# Reading the interface of a thymidine kinase 2 minibinder

The target is thymidine kinase 2, mitochondrial-like isoform X1, from *Notothenia coriiceps*.

Target sequence: MHCACVSGNNSPYQQSAPVRMMERSIFSAKYIFVENLYRSGKMPEVDFAVLSEWFDWITTNIFIPVDLIVYLQTSPQTCHERLKQRSREEEKVIPLEYLESIHQLHEDWLIKKSSSPLPAPVLVIPADQNLQEMLHQYKENRDKILTASSL

Starting minibinder: DPPPAISARFRALAEVLAERRSGSSRESLVRSLELAIRYIREMARLAEGGDPELADGYRFFLDQLEAQRDQLYRVSSQ

Modelled complex:
């Protein structure tokens, strides 16, 4: 487990967000990233409505098992600094304001539990520390994670 | 009034659901998911000419749709 930047995803916008912290799922794609595009005025209202109807239909009619959501809680400042260290000079710099918006959507969904349904319980792991500390946090929580996914 | 391409896609979804009115068969679910994938892929393609954040958002959602379709295919092959 690393910072918010994940190899295998070429998009700087998805890499700049705590995508790794929630694993790749249709729920995070809808509740965080699509929601942000809509609220920021980038996604036309018609497209958002159509996407939302497909999302609702899919999650209602197709069994999507999620046993546990692991939230690697990282501050926008920490994400911003990690991304700056990993970005090539020619690549677009992700604004802190974008990371603040994505972070607030995660907090509203996973911590305040006020914005969107939760398909599973949430385990929060603070992830502002360096890589060695994040590995330590993962090891301390590994048995909880394995026990939840095996039960 | 929604654009004709969006209305046609809603109509196609409604037709698949009506065809499976006593509960969805796996074939019906896979076909419906393929329709959603085609629609979202086109939205991503159209956005590539403009806003890269929007295009990336559609592509991430598309990746999740494709992952779910692949999961359904794995179960059906058992």
């Amino acid at each position: 487990m690393h910072c918010a930047c994940v190899s295998g995803n070429n998009s700087p916008y998805q890499q700049s967000a705590p995508v790794r912290m929630m694993e790749r799922s249709i729920f995070s794609a809808k509740y965080i990233f699509v929601e942000n595009l809509y609220r920021s005025g980038k996604m036309p209202e018609v497209d958002f409505a159509v996407l939302s109807e497909w999302f609702d239909w899919i999650t209602t009619n197709i069994f999507i098992p999620v046993d546990l959501i692991v939230y690697l809680q990282t501050s926008p400042q920490t994400c911003h600094e990690r991304l700056k260290q990993r970005s090539r000079e020619e690549e677009k710099v992700i604004p802190l304001e974008y990371l603040e918006s994505i972070h607030q959507l995660h907090e509203d969904w996973l911590i305040k539990k006020s914005s969107s349904p939760l398909p599973a319980p949430v385990l929060v792991i603070p992830a502002d520390q360096n890589l060695q500390e994040m590995l330590h946090q993962y090891k301390e929580n590994r048995d909880k994670i394995l026990t939840a996914s095996s039960l | 009034d929604p654009p004709p391409a969006i209305s046609a896609r809603f109509r196609a979804l409604a037709e698949v659901l009506a065809e499976r009115r006593s509960g969805s068969s796996r074939e019906s679910l896979v076909r419906s998911l393929e329709l959603a994938i085609r629609y979202i892929r086109e939205m991503a393609r159209l956005a590539e000419g403009g806003d890269p954040e929007l295009a990336d958002g559609y592509r991430f959602f598309l990746d999740q749709l494709e992952a779910q379709r692949d999961q359904l295919y794995r179960v059906s092959s058992q």

All structures, and the effect of every sequence change, are inferred from computer predictions rather than measured.

## 1. L13P+Q71R

Q: What happens when the starting binder takes proline in helix 2 and arginine in helix 4?

A: L13P+Q71R is predicted to strengthen binding and becomes the current lead. L13 rested against target W54, whereas P13 also reaches V50 and E53. Q71 had no consistent partner, but the longer R71 hydrogen-bonds to the backbone of target F63 and lies against P65. Either replacement, or both, could account for the gain.

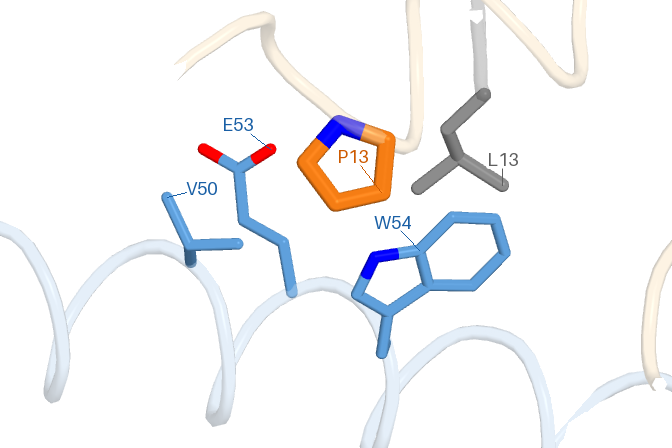
L13P beside target V50, E53 and W54 (blue), with the old binder overlaid on the new pose, the old side chain gray and the new one orange. The close-ups each come from a single predicted structure, whose polar contacts are dashed; the text follows the consensus of the predictions, so the two can differ.

## 2. Y58L

Q: Can leucine stand in for tyrosine in binder helix 4?

A: Y58L is predicted to bind worse than the current lead. Y58 touches target M43, D47 and L51 and hydrogen-bonds to D47, while leucine keeps only M43. The site seems to reward both the ring's reach and its hydroxyl group.

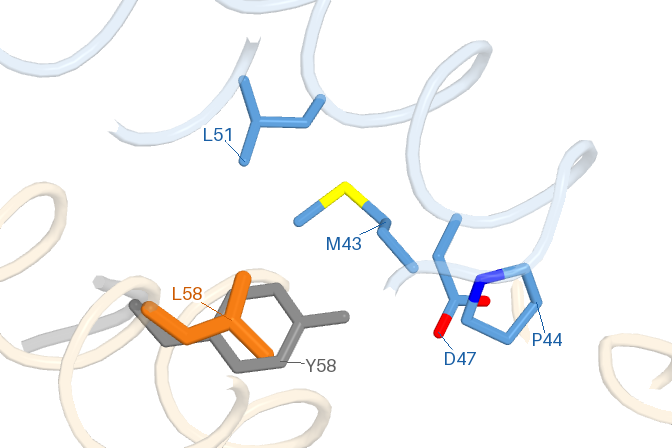
Y58L with target M43, P44, D47 and L51.

## 3. F61I

Q: What about exchanging a helix 4 phenylalanine for isoleucine?

A: F61I is expected to reduce affinity sharply and is set aside. F61 nestles among target I26, A29, L51 and F55. Isoleucine picks up V34 but loses I26 and F55. Both side chains are hydrophobic, so shape probably matters: a broad ring spans this patch more fully than a short, branched chain.

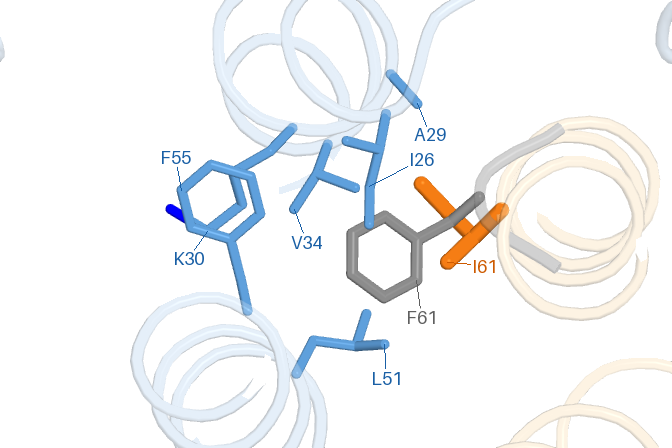
F61I among target I26, A29, V34, L51 and F55.

## 4. A12G+L54Y

Q: How does the binder respond to glycine in a loop and tyrosine in helix 4?

A: A12G+L54Y is predicted to destabilize the complex severely. In the current lead, A12 grazes target E53, and L54 fits against target L37, K42 and M43. The variant cannot be placed reliably, so its contacts are unknown. Tyrosine might crowd the site, or glycine might loosen the backbone.

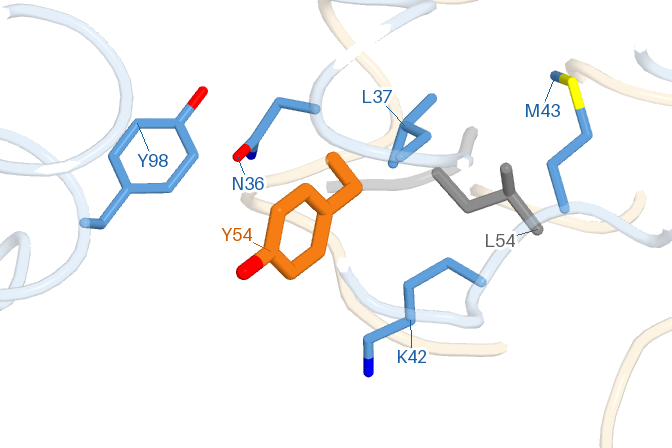
L54Y with target N36, L37, K42, M43 and Y98.

## 5. P13L+Q64A

Q: Suppose binder position 13 returns to leucine while a helix 4 glutamine becomes alanine?

A: P13L+Q64A is predicted to bind far worse. L13 only brushes target E53, giving up proline's hold on V50 and W54. A64 keeps target I26 but no longer reaches S25. Elsewhere, binder D63 gains a salt bridge to target R24, yet packing is lost against target W57, V50 and L51. Thinner hydrophobic contact may explain the result, though neither replacement can be singled out.

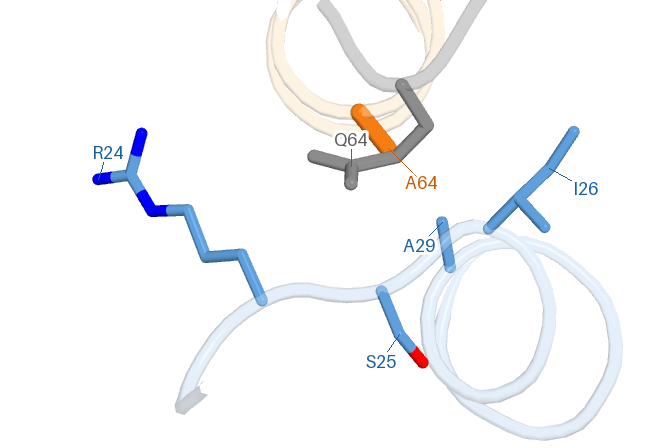
Q64A near target R24, S25, I26 and A29.

## 6. S32R+L72V

Q: What follows from a longer side chain in binder helix 3 and a shorter one in helix 4?

A: Weaker binding is predicted for S32R+L72V. R32 meets target W57, as serine did, while V72 barely reaches leucine's partner, target I62. Binder P13 also parts from target W54, and binder L17 from target W57. The pair appears to sacrifice packing without finding new partners.

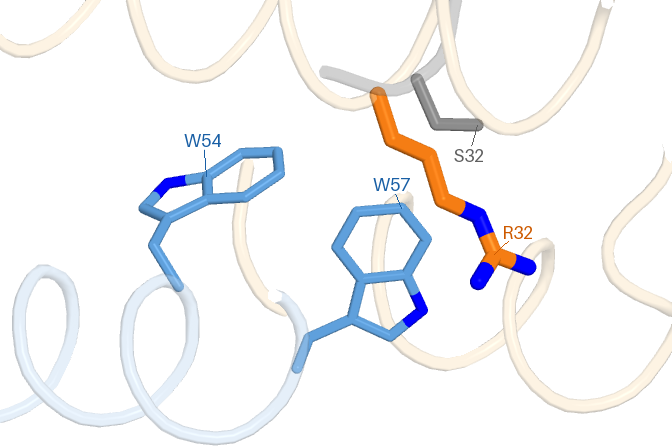
S32R beside target W54 and W57.

## 7. F10A+L54E

Q: How do alanine in a binder loop and glutamate in helix 4 fare together?

A: F10A+L54E is expected to reduce affinity greatly. F10 only skims target A49 and V50, whereas L54 sits against target L37, K42 and M43. No trustworthy arrangement emerges for the variant. Burying a charge in leucine's place could be costly, but that is conjecture, and losing the F10 ring may matter too.

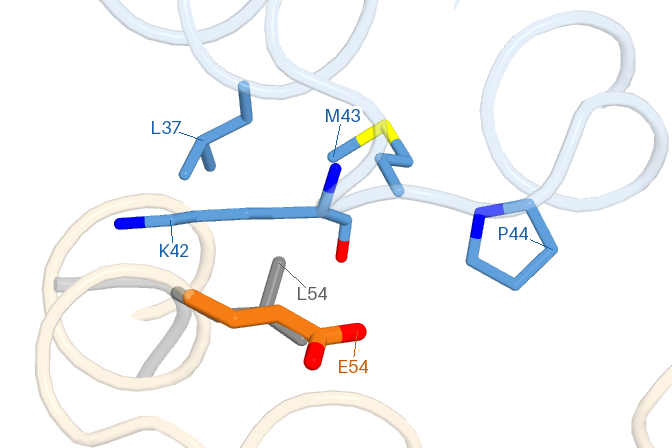
L54E with target L37, K42, M43 and P44.

## 8. P13W+F61I

Q: What if F61I comes with tryptophan in binder helix 2?

A: P13W+F61I is predicted to bind worse than the current lead. Compared with proline, W13 keeps target V50 and E53 but trades W54 for A49. I61 again misses target I26 and F55. The setback is smaller than with F61I alone, so tryptophan may partly compensate, perhaps through new contacts from binder R9 to target V46 and D47, and from binder V16 to target E53.

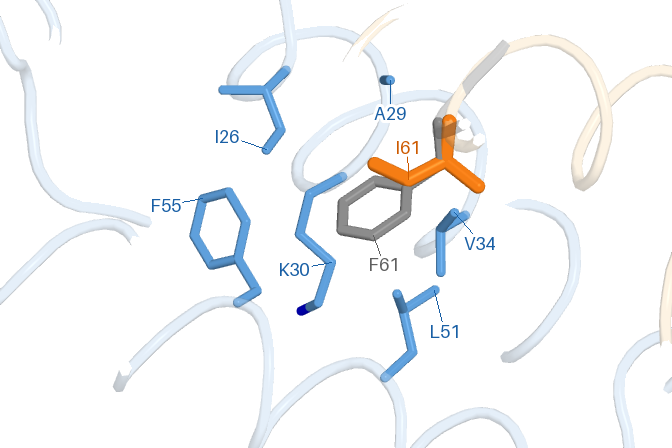
F61I in this variant, with target I26, A29, L51 and F55.

## 9. L54V+R71L

Q: Do valine and leucine suit these positions in binder helix 4?

A: L54V+R71L is predicted to weaken binding. V54 retains target K42 but loses L37 and M43. L71 has no lasting partner, giving up arginine's hydrogen bond to target F63 and its contact with P65. Both sites lose interactions, so either could contribute.

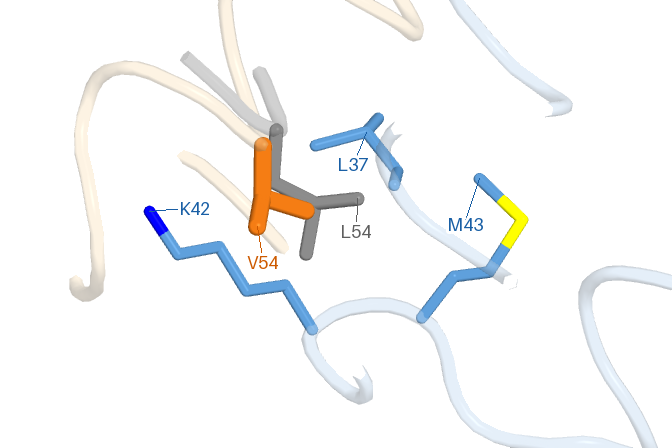
L54V beside target L37, K42 and M43.

## 10. E53K

Q: What does reversing a charge in binder helix 4 do?

A: Reduced affinity is expected with E53K. Binder E53 forms a salt bridge with target K42, hydrogen-bonds to N36 and rests against L37 and Y98. Lysine makes only glancing contact with target L37 and K42, plausibly because like charges now face each other.

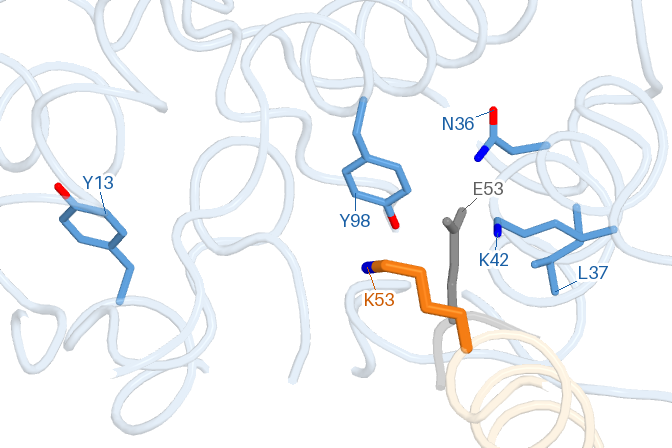
E53K among target Y13, N36, L37, K42 and Y98.

## 11. P2E

Q: And glutamate in the loop at the binder's amino terminus?

A: P2E leaves predicted binding essentially unchanged and is not kept. Neither proline nor glutamate consistently touches the target, which probably explains the indifference.

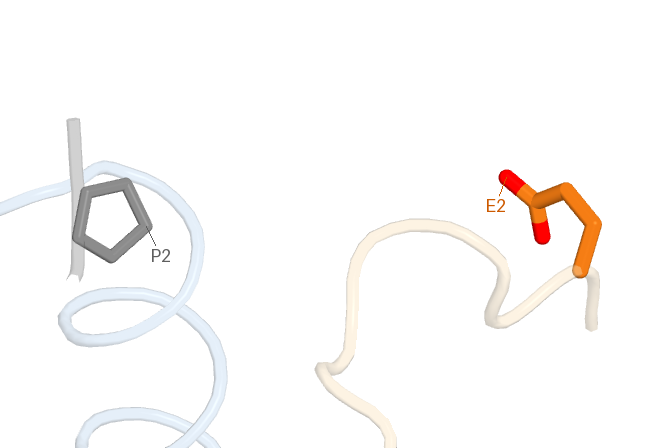
P2E with the old binder overlaid on the new pose and no target residue close enough to draw.

## 12. L33V+Y58R

Q: What comes of valine in binder helix 3 alongside arginine in helix 4?

A: L33V+Y58R is predicted to destabilize the complex markedly. L33 leaned on target I58, but V33 merely brushes I62. R58 forms a salt bridge with target D47 while losing tyrosine's packing against M43, D47 and L51. The charge pair apparently cannot repay what is lost across the two sites.

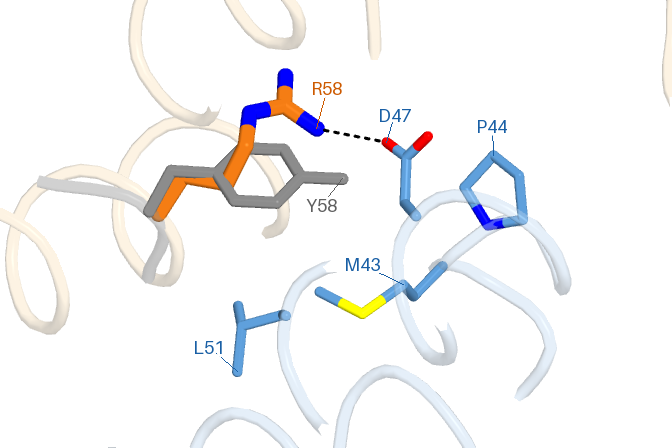
Y58R with target M43, P44, D47 and L51.

## 13. L54I

Q: Does it matter if a leucine in binder helix 4 becomes its isomer?

A: L54I is predicted to bind far worse. Like valine, isoleucine keeps target K42 but loses L37 and M43. Binder Y58 also loses packing against target D47, and binder M43 against target V50. Size and hydrophobicity hardly change, so branching next to the backbone is the likely difficulty.

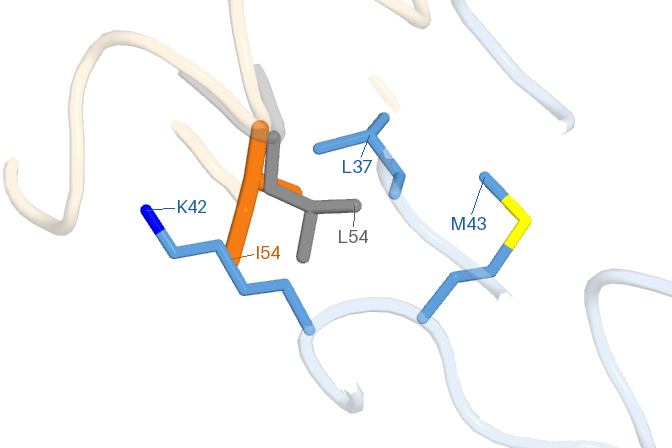
L54I beside target L37, K42 and M43.

## 14. E53S+R71F

Q: How does binder helix 4 fare with serine and phenylalanine?

A: E53S+R71F is expected to reduce affinity. S53 hydrogen-bonds to target K42 but lacks glutamate's salt bridge and wider contacts. F71 grazes target P65, and its ring cannot replace arginine's hydrogen bond to the target's F63 backbone. New packing by binder L65 and Q68, against target I26 and I62 respectively, seems insufficient to compensate.

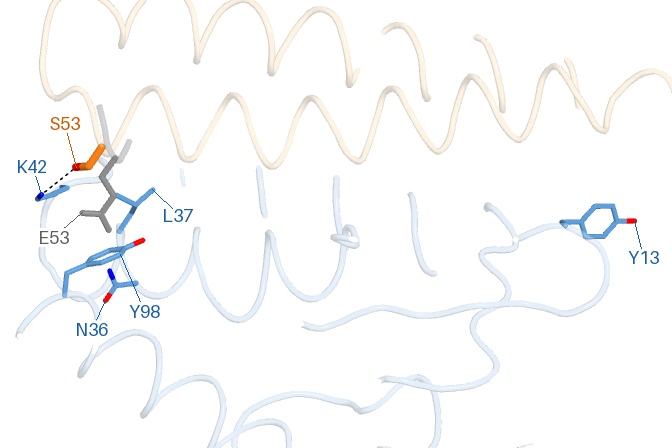
E53S among target Y13, N36, L37, K42 and Y98.

## 15. P13I+F60I

Q: What if isoleucine enters both helix 2 and helix 4 of the binder?

A: The prediction for P13I+F60I is a less stable complex. I13 keeps target V50 but loses E53 and W54, and I60 keeps target A29 and F33 but loses R24. Other contacts shift in both directions, so no single cause stands out.

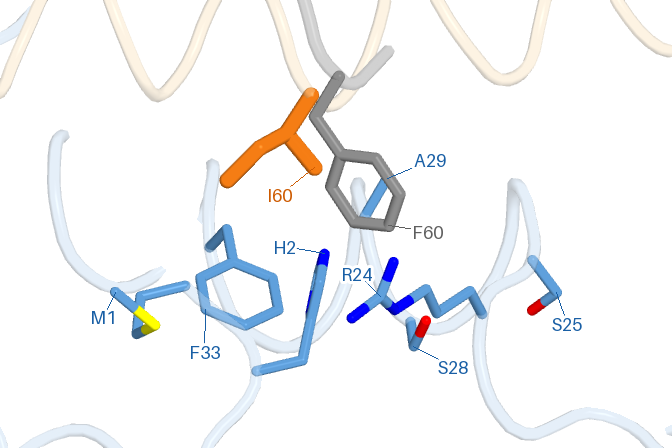
F60I near target R24, S25, S28, A29 and F33.

## 16. Y39Q

Q: Can glutamine stand in for tyrosine in binder helix 3?

A: Y39Q is expected to enhance affinity, and this variant becomes the current lead. Y39 only skimmed target W54, whereas Q39 both lies against it and hydrogen-bonds to it. A slimmer, flexible side chain may approach the tryptophan more easily, and its amide can accept a bond from the ring's NH. Binder S7 also gains contact with target V46.

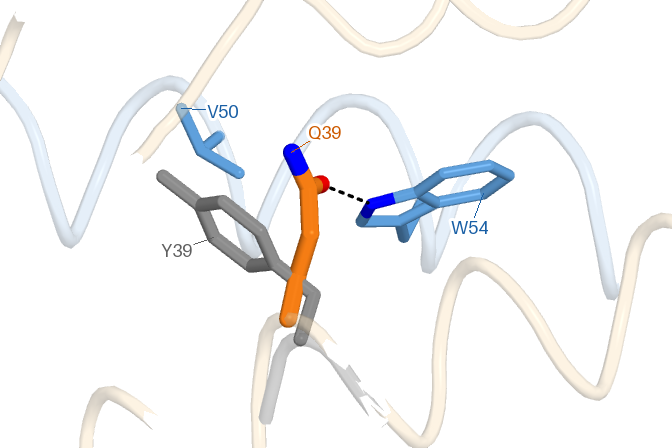
Y39Q beside target V50 and W54.

## What this target wants from a binder

The best design carries L13P+Y39Q+Q71R and is predicted to bind far better than the starting binder.

Final sequence: DPPPAISARFRAPAEVLAERRSGSSRESLVRSLELAIRQIREMARLAEGGDPELADGYRFFLDQLEAQRDRLYRVSSQ

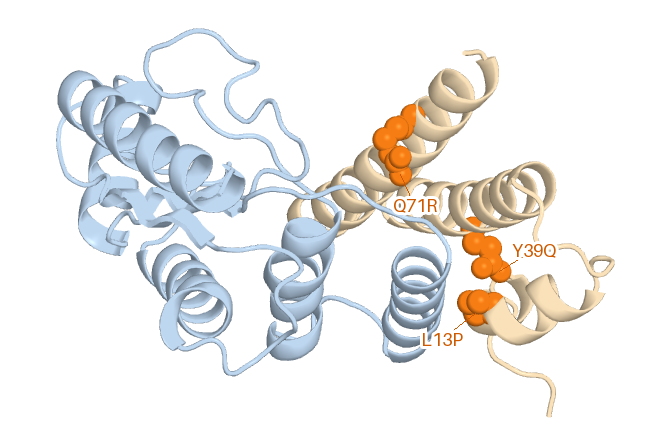
The final complex, with the target pale blue, the binder pale orange and side chains that differ from the start as orange spheres.

The predictions favor closely fitted hydrophobic side chains along binder helix 4: leucine at 54 against target K42 and M43, tyrosine at 58 for packing and a hydrogen bond to target D47, and phenylalanine at 61 against target I26, L51 and F55. Beside this core, they favor glutamate at binder position 53, opposite target K42.

Around target W54, they favor glutamine at binder position 39 and probably proline at 13, while binder L17, L29 and S32 cover target W57. Arginine at binder position 71 appears useful for reaching the backbone of target F63, although positions 13 and 71 were only ever changed alongside others.

The predictions argue against reversing the charge at binder position 53, trading the rings at 58 or 61 for shorter aliphatic chains, and replacing L54, even with its isomer.